# Reading a nanobody interface against a colicin immunity protein, edit by edit

The target is a colicin immunity protein from an unclassified Pseudomonas, possibly one domain of a longer chain. Proteins of this family protect toxin-making bacteria from their own colicins.

Target sequence: MKVENEIIKLEGAQLIDALCEIEYIMISLREMGRYYYQNVQSPPTDETHLEYALETTRFIDENLIFDRLNKVRAILSAPFNSELGDDDMDDIERAIETVKFWSKPGD

The binder is a nanobody, a single antibody domain that reaches its target mainly through three loops, CDR1, CDR2 and CDR3. Residue numbers simply count along each chain, so they don't follow an antibody numbering scheme.

Starting nanobody: QVQLVESGGGLVQAGGSLRLSCAASGFPVHRNDVYWYRQAPGKEREWVAAIMAFRSITEYADSVKGRFTISRDNAKNTVYLQMNSLKPEDTAVYYCYVLALDEYWGQGTQVTVSA

This is the structural model for those sequences.
């Protein structure tokens, strides 16, 4: 970790913009789960599960969730010094190298 | 301030190869997902390939998988698209694209594949 990257200064307004994107996603996912499993159909049926899955997919696609997460990532990463080390990585790349992600079934 | 500049397009015979470059300025290219899109005359712009931020995870449209390779040189702040086994249907203007705080498109580079 480069010394200048040990403490990062961010303008509060930019940080609030990132937090607002996160809050939109978090509340929306929570409200969809509550609607389908706690308030509209009890007990849940196979149809309820399918409707929730379809709505979640629509939410992700239609409300630009990927773009919102890209904005959060851009805000959080921008103040880091991006100088490459001997391994051709900056400090952020090296730190997140081990983050796990989804693999398709059978991989 | 942020700029993307494509280069490397041209005329090539079917079965041939070209390497496109997308030179980025104003931001570190490895901190953003970088996409290649293409647009043939009279058609909608379509996604071709992507290389993910930070980790060099790559994705390809089915129509180019196995023929095209996207790569990134972080030191040169440049993303490449190696296009092999080119077909006439690959004829298009090729654009690089980044979505960060805003959308950024390059000017495009023409690729023409003759039969």
């Amino acid at each position: 970790m480069k010394v200048e990257n040990e403490i990062i200064k961010l303008e509060g307004a930019q940080l609030i913009d990132a937090l607002c994107e996160i809050e939109y996603i978090m509340i929306s996912l929570r409200e969809m789960g509550r609607y389908y499993y706690q308030n509209v159909q009890s007990p849940p049926t196979d149809e309820t599960h399918l409707e929730y899955a379809l709505e979640t997919t629509r939410f992700i696609d239609e409300n630009l969730i990927f773009d919102r997460l890209n904005k959060v990532r851009a805000i959080l990463s921008a103040p880091f010094n991006s100088e490459l080390g001997d391994d051709d990585m900056d400090d952020i790349e090296r730190a997140i190298e081990t983050v796990k992600f989804w693999s398709k079934p059978g991989d | 301030q942020v700029q993307l500049v494509e280069s490397g397009g041209g005329l090539v015979q079917a079965g041939g190869s070209l390497r496109l470059s997308c030179a980025a300025s104003g931001f570190p290219v490895h901190r953003n997902d970088v996409y290649w899109y293409r647009q043939a005359p009279g058609k909608e712009r379509e996604w071709v390939a992507a290389i993910m931020a930070f980790r060099s995870i790559t994705e390809y449209a089915d129509s180019v998988k196995g023929r095209f390779t996207i790569s990134r040189d972080n030191a040169k702040n440049t993303v490449y698209l190696q296009m092999n086994s080119l077909k006439p249907e690959d004829t298009a203007v090729y654009y690089c694209y980044v979505l960060a705080l805003d959308e950024y498109w390059g000017q495009g580079t023409q690729v023409t594949v003759s039969a």

Every pose and every binding verdict here comes from structure prediction; none has been measured.

The site combines two target helices with the loops beside them. One helix offers D67, N70, R73, A74 and S77, and the other offers I92, E93, I96 and E97. Acids, greasy patches and exposed backbone lie close together. In the starting model, CDR1 works around D90, R73 and the S77–S82 stretch, CDR2 covers I96 and the tail through F101, and CDR3 rests near D67 and A74. Each round edits the parent, the best design so far.

## Round 1: Y35I and L99E

Q: In the parent, the binder's Y35 hardly reaches the target's F66, while L99 in CDR3 rests against D67. Do Y35I and L99E together make the binder–target association less stable?

A: Yes, the association is predicted to become less stable, and the parent stays. I35 has no steady contact, and E99 still sits against D67. That puts two negative charges side by side, a likely cost.

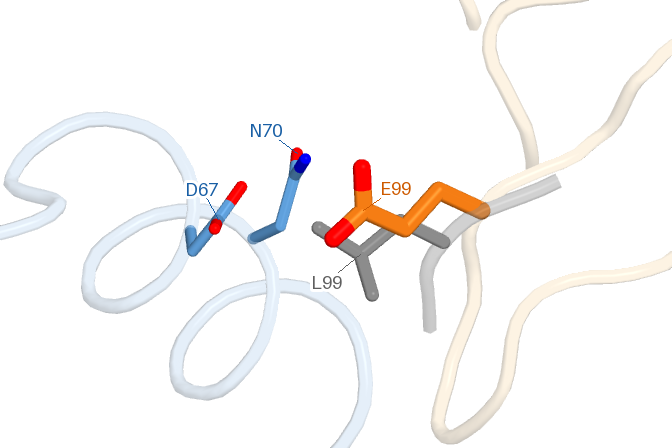
L99E near target residues D67 and N70, with the old side chain in gray, the new one in orange and the target in blue. Only one of the repeated predictions is pictured each time, with dashes for its possible hydrogen bonds; the text goes by what most predictions agree on, which may be fewer bonds.

## Round 2: D33Y, F54M and L99F

Q: D33 in CDR1 forms a salt bridge with the target's R73. F54 in CDR2 packs against R73, I92, E93 and I96, and L99 lies on D67. True or false: D33Y, F54M and L99F strengthen binding to the target.

A: False; predicted binding gets weaker, so the edits are dropped. The model doesn't settle on a pose worth reading for contacts. One plausible factor is that Y33 has no negative charge to pair with R73, though three edits changed at once.

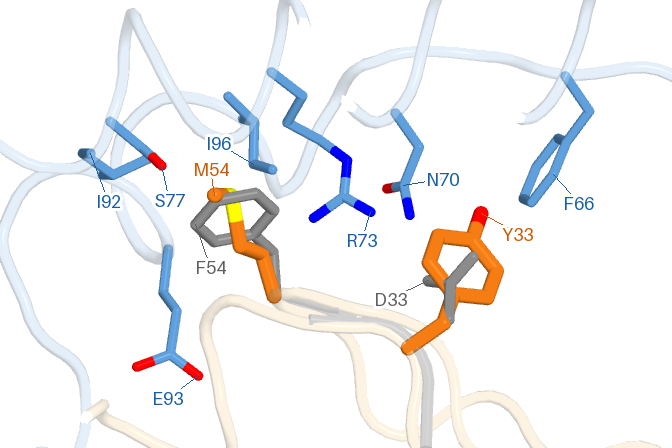
D33Y and F54M near target residues F66, N70, R73, S77, I92, E93 and I96.

## Round 3: F54Y and A100T

Q: F54 covers R73, I92, E93 and I96, and A100 in CDR3 only brushes K71 and A74. Determine whether the F54Y and A100T variant retains, exceeds or falls short of the parent's binding.

A: It retains it, by prediction, and the parent is unchanged. Y54 keeps I92, E93 and I96 but gives up R73, while T100 makes only light contact with N70, K71 and A74. Tyrosine keeps phenylalanine's aromatic ring, which may be why so little changes.

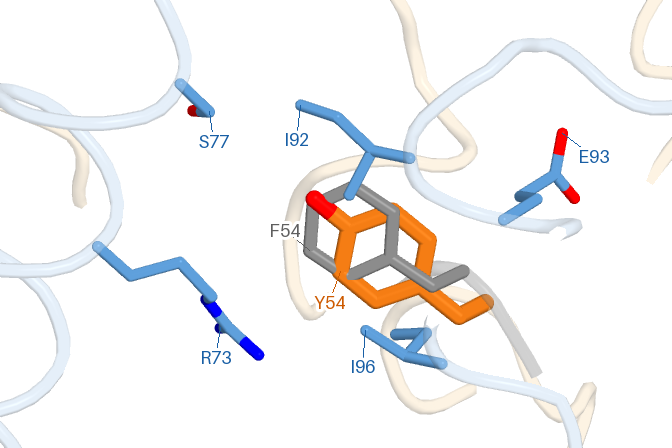
F54Y near target residues R73, S77, I92, E93 and I96.

## Round 4: F54E and R55K

Q: F54 is the same broad CDR2 contact as before. Its neighbor R55 hydrogen-bonds to the target backbone at I96, E97 and V99 and packs on F101. Suppose someone swapped in F54E and R55K. Would that be an upgrade for binding?

A: No, it's a large downgrade by prediction, and neither edit is kept. There is no trustworthy pose to compare. E54 would replace a greasy ring with a negative charge in a spot bordered by the target's E93, which is a reasonable suspect.

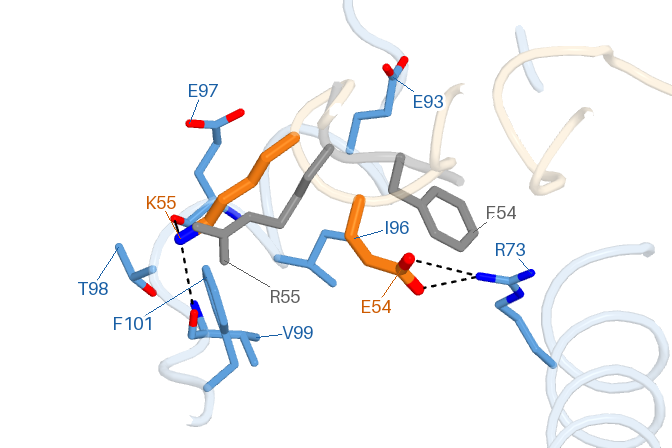
F54E and R55K near target residues R73, E93, I96, E97, T98, V99 and F101.

## Round 5: N32P and A100D

Q: N32 in CDR1 has no steady target contact, and A100 makes only light contact with K71 and A74. Is binding impaired by N32P and A100D?

A: Not at all; it's predicted to be enhanced, and both edits carry forward. The new side chains do little themselves: P32 grazes R73 and D100 grazes A74. Elsewhere, the binder's A53 now packs on R73 and N74 bonds to the backbone of D88, while R31 loses its bond to the N81 backbone and its packing on S82. These mixed shifts don't explain the gain.

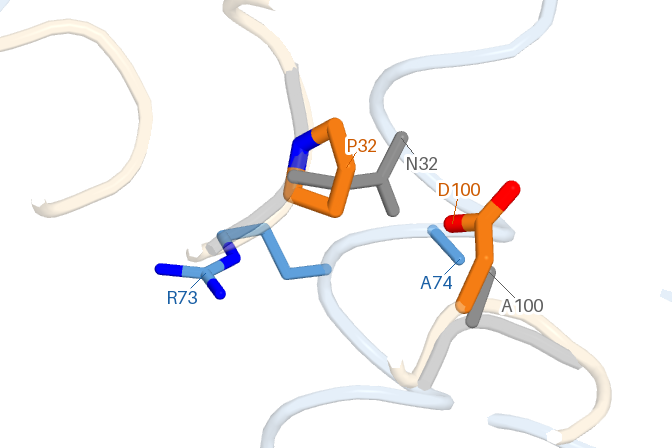
N32P and A100D near target residues R73 and A74.

## Round 6: R55K, L99F and L101Y

Q: In the new parent, R55 bonds to the backbone of E97 and V99 and packs on F101. L99 lies on D67, and L101 in CDR3 packs on A74 and I75. Do R55K, L99F and L101Y make the association less stable?

A: Yes, it's predicted to be less stable, and the parent stands. K55 keeps only V99, through a backbone bond and packing. F99 remains on D67, while Y101 bonds to D17 and packs on K71 and I75. H30, R31 and A53 also lose their packing on D90, F80 and R73. Lysine has fewer hydrogen-bonding groups than arginine, which may account for part of the loss.

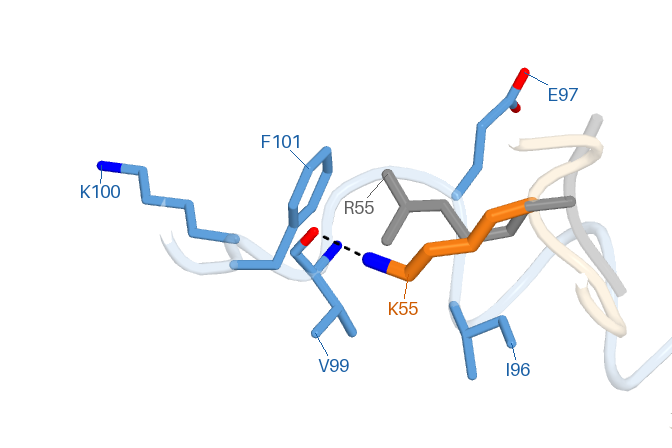
R55K near target residues I96, E97, V99, K100 and F101.

## Round 7: F54W, R55D and L99K

Q: F54 packs on R73, I92, E93 and I96, R55 holds the E97 and V99 backbone and touches F101, and L99 sits on D67. True or false: F54W, R55D and L99K strengthen binding.

A: False; predicted binding gets much weaker, and the edits go no further. Again no dependable pose emerges. R55D swaps a positive charge for a negative one near the target's acidic E93 and E97, a likely source of trouble, but the share owed to each edit is unknown.

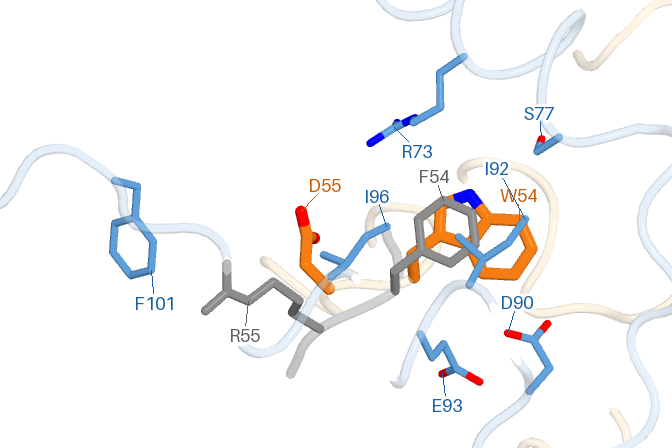
F54W and R55D near target residues R73, S77, D90, I92, E93, I96 and F101.

## Round 8: H30N, F54Y and L99N

Q: H30 in CDR1 bonds to D90 and packs on D90 and E93. F54 and L99 hold their familiar places, on R73, I92, E93 and I96 and on D67. Determine whether the H30N, F54Y and L99N variant retains, exceeds or falls short of the parent's binding.

A: It exceeds it, according to the prediction, and becomes the parent. N30 hydrogen-bonds to D90 and E93, N99 bonds to D67, and Y54 keeps I92, E93 and I96. R55 adds packing on I96, though R31 loses its contact with F80 and its bond to the S77 backbone. Asparagine's polar side chain probably suits these acids.

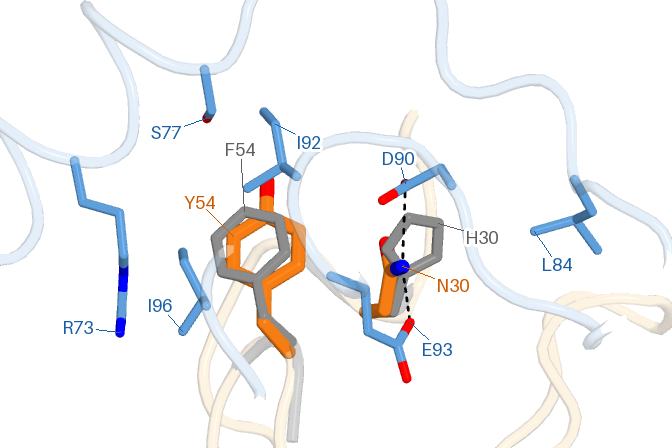
H30N and F54Y near target residues R73, S77, L84, D90, I92, E93 and I96.

## Round 9: R55W, N99S and D100T

Q: R55 now bonds to the backbone of I96, E97 and V99 and packs on I96 and F101. N99 bonds to D67, and D100 lightly touches N70, K71 and A74. Suppose someone swapped in R55W, N99S and D100T. Would that be an upgrade?

A: No, it's predicted to be a large downgrade, so the parent holds its place. W55 still packs on I96 and F101 but loses all three backbone bonds. S99 only grazes N70, and T100 only grazes K71 and A74. R31 regains its bonds to the S77 and F80 backbone, which evidently isn't enough. Tryptophan can't replace arginine's many hydrogen bonds, a likely part of the loss.

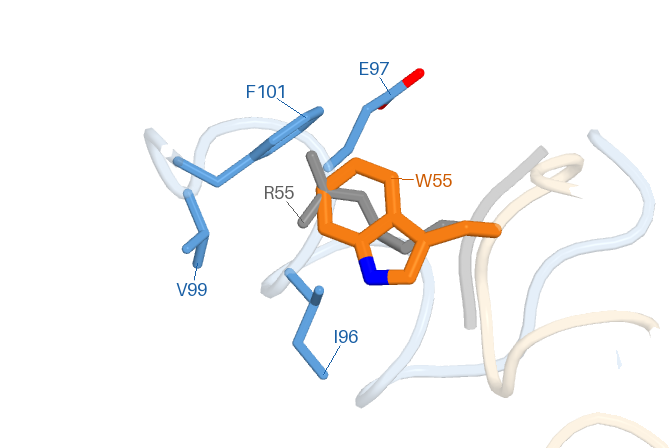
R55W near target residues I96, E97, V99 and F101.

## Round 10: Y54I and D100Y

Q: Y54 packs on I92, E93 and I96, while D100 lightly touches N70, K71 and A74. Is binding impaired by Y54I and D100Y?

A: No; it's predicted to improve, and both edits are carried forward. I54 packs on I96 and E97, and Y100 packs firmly on A74. R31 regains the S77 and F80 backbone bonds and a salt bridge with D90, while R55 gives up I96, E97 and V99. Tyrosine's large ring offers more surface to A74 than aspartate does, which may help.

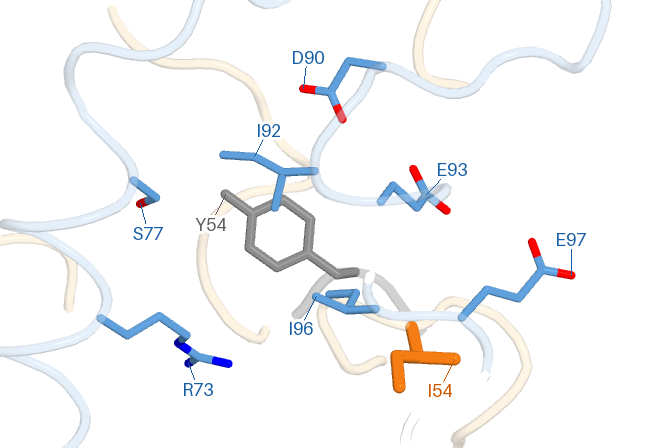
Y54I near target residues R73, S77, D90, I92, E93, I96 and E97.

## Round 11: N30D, R55F and L101M

Q: N30 bonds to D90 and E93. R55 has shifted to a backbone bond at D88 and salt bridges with D88 and E93, and L101 packs on A74. Do N30D, R55F and L101M make the association less stable?

A: Yes, far less stable by prediction, and the parent remains. No pose is reliable enough to read. Two of the edits make the binder less positive beside D88, D90 and E93, a poor match for acids.

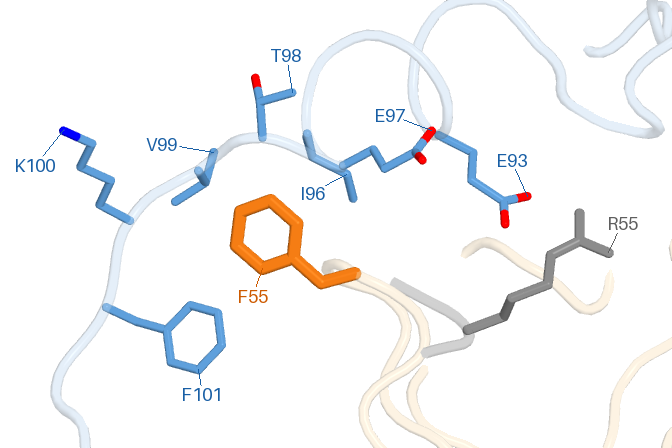
R55F, laid onto the earlier design's pose, near target residues E93, I96, E97, T98, V99, K100 and F101.

## Round 12: R31S and I54V

Q: R31 in CDR1 bonds to the backbone of S77 and F80, packs on S77 and I92, and forms a salt bridge with D90. I54 packs on I96 and E97. True or false: R31S and I54V strengthen binding.

A: False; binding is predicted to get far weaker, and both edits are set aside. The new pose is too uncertain to interpret. Serine is short and uncharged, so it can't keep the salt bridge with D90, a likely contributor.

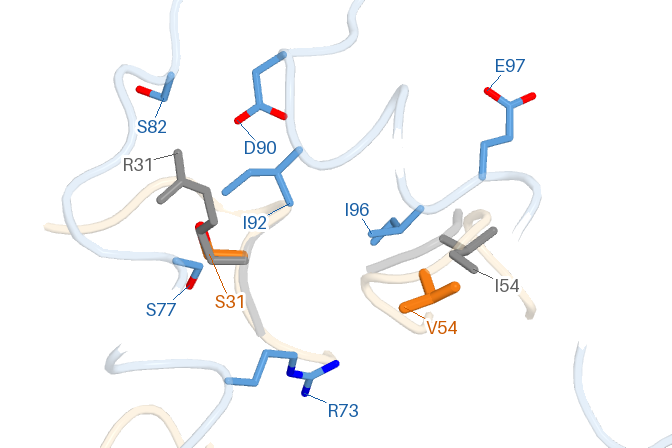
R31S and I54V, laid onto the earlier design's pose, near target residues R73, S77, S82, D90, I92, I96 and E97.

## Round 13: A53R, I54L and I57M

Q: In CDR2, A53 barely meets R73, E93 and I96, I54 packs on I96 and E97, and I57 packs on F101. Determine whether the A53R, I54L and I57M variant retains, exceeds or falls short of the parent's binding.

A: It exceeds it in the prediction, and all three edits join the parent. R53 packs on R73 and I96 and bonds to S77, despite the like charge of R73. L54 covers I96 and F101, and M57 stays on F101. R55 returns to the E97 and V99 backbone, giving up D88, while N30 loses its bond to D90. The longer side chain at 53 probably helps by filling space that alanine left open.

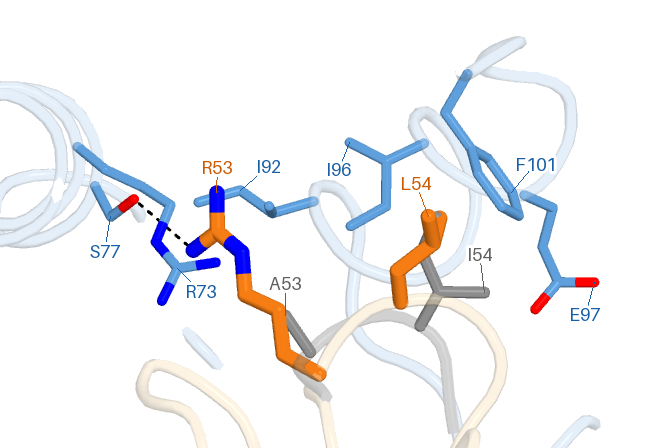
A53R and I54L near target residues R73, S77, I92, I96, E97 and F101.

## Round 14: P28N, P32Q and L54S

Q: P28 in CDR1 packs on S82, P32 grazes R73, and L54 packs on I96 and F101. Suppose someone swapped in P28N, P32Q and L54S. Would that be an upgrade?

A: No, a downgrade by prediction, and the parent is kept. Each new side chain finds a hydrogen bond: N28 with S82, Q32 with N70 and S54 with E97. N30, R31 and R55 gain some too, but R53 loses its packing on I96. Small, polar S54 also gives up the greasy contact with I96 and F101, which may outweigh the added bonds.

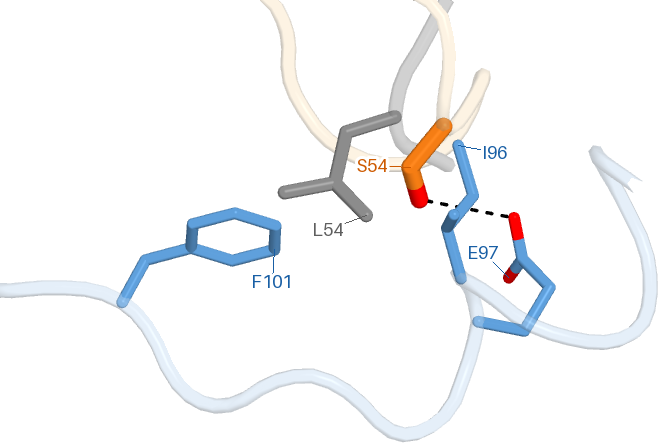
L54S near target residues I96, E97 and F101.

## Round 15: N30I, L54V and R55N

Q: N30 bonds to E93, L54 packs on I96 and F101, and R55 bonds to the E97 and V99 backbone while packing on E97. Is binding impaired by N30I, L54V and R55N?

A: Yes, severely impaired in the prediction, and nothing carries over. I30 packs on D90, V54 barely meets I96, and N55 only skims E97 and F101. Valine and asparagine are smaller than the residues they replace, so lost reach in CDR2 is a fair inference.

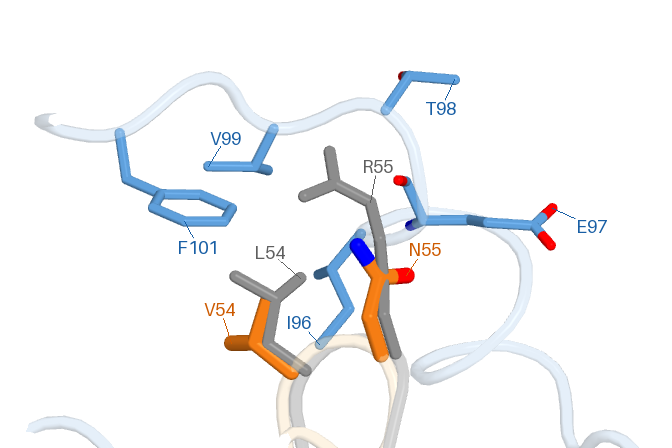
L54V and R55N near target residues I96, E97, T98, V99 and F101.

## Round 16: R53A and Y100A

Q: R53 packs on R73 and I96 and bonds to S77, while Y100 packs on A74. Do R53A and Y100A make the association less stable?

A: Yes, it's predicted to be far less stable, and the parent stays put. A53 barely touches R73 and I96. A100 forms a backbone-to-backbone bond with K71, and N30 and N99 gain bonds to D90 and D67. Those gains don't rescue the design, perhaps because two small alanines leave so much packing behind.

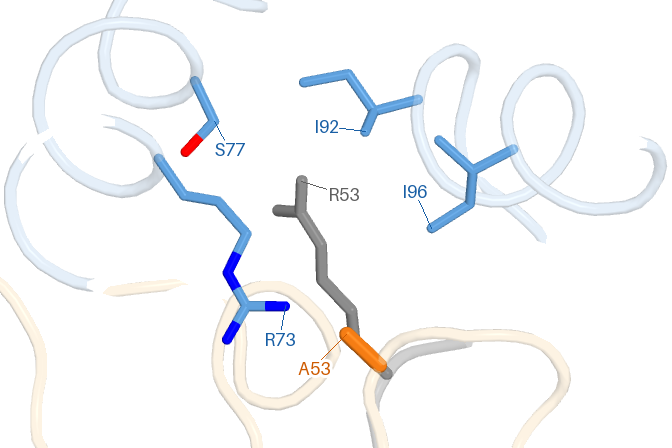
R53A near target residues R73, S77, I92 and I96.

## Round 17: R53K, N99M and L101Q

Q: R53 has the contacts just described, N99 uses its own backbone to bond to N70, and L101 packs on A74 and I75. True or false: R53K, N99M and L101Q strengthen binding.

A: False; predicted binding gets far weaker, and the parent is retained. K53 still packs on R73 and I96 but loses S77. M99 packs on D67 and N70, Q101 keeps only A74, and N30 gains a bond to D90. Polar Q101 is probably a poorer match than leucine for the greasy A74 and I75.

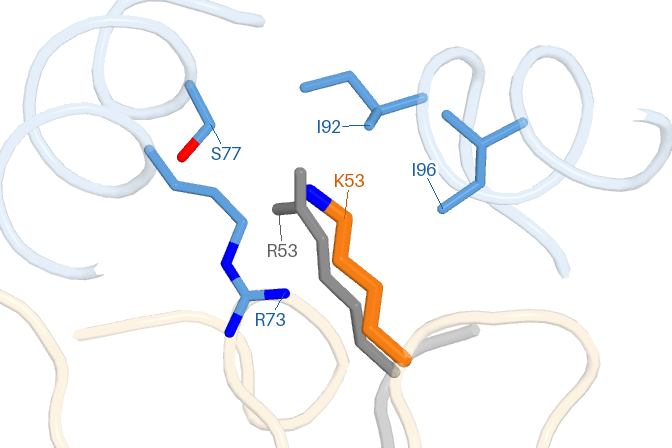
R53K near target residues R73, S77, I92 and I96.

## The design that comes out ahead

The overall best is the parent from round 13, predicted to bind far better than the start. It carries H30N, N32P, A53R, F54L, I57M, L99N and A100Y.

Final nanobody: QVQLVESGGGLVQAGGSLRLSCAASGFPVNRPDVYWYRQAPGKEREWVAAIMRLRSMTEYADSVKGRFTISRDNAKNTVYLQMNSLKPEDTAVYYCYVNYLDEYWGQGTQVTVSA

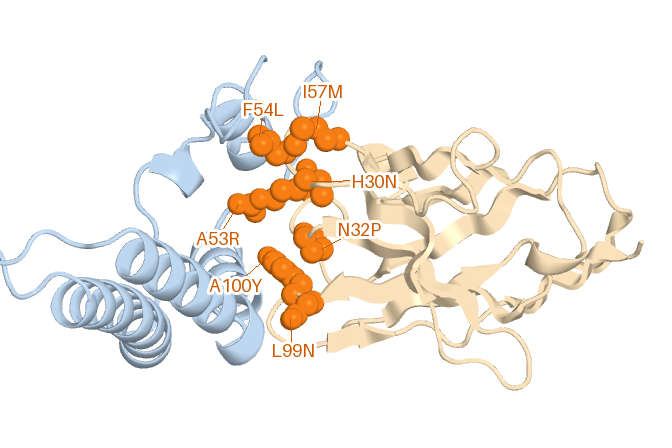
The whole final complex, with the target in pale blue, the binder in pale orange and the side chains that differ from the start as orange spheres.

## What this target wants from a binder

Edits always came in groups, so these lessons describe what the predictions favor, not proven single effects.

Arginine at 55 is the most consistent preference. K, D, W, F and N all appear in losing designs, and its bonds to the E97 and V99 backbone recur in the best one. Arginine at 31 also looks valuable, linking D90 to the S77 and F80 backbone, though only serine was tried there. D33, paired with R73, is likewise worth keeping on the strength of one losing swap.

Position 54 favors a medium-sized greasy side chain over I96 and F101. Leucine is in the best design, isoleucine and tyrosine also appear in improved ones, and glutamate, serine and valine appear only in losing ones. At 53, a long arginine is favored over alanine or lysine. Methionine at 57 suits F101, but it was never tested apart from its companions.

Near the acids, asparagine is favored at 30 and 99. Avoid glutamate beside D67 and aspartate beside D90. Polarity alone isn't enough, since serine at 99 also sits in a losing design, as does positively charged lysine. In the rest of CDR3, keep leucine at 101 against A74 and I75, and favor tyrosine at 100, where alanine and threonine bring no gain.

Above all, count what an edit gives up. Several losing designs gain new hydrogen bonds while losing packing or an arginine's grip on the target.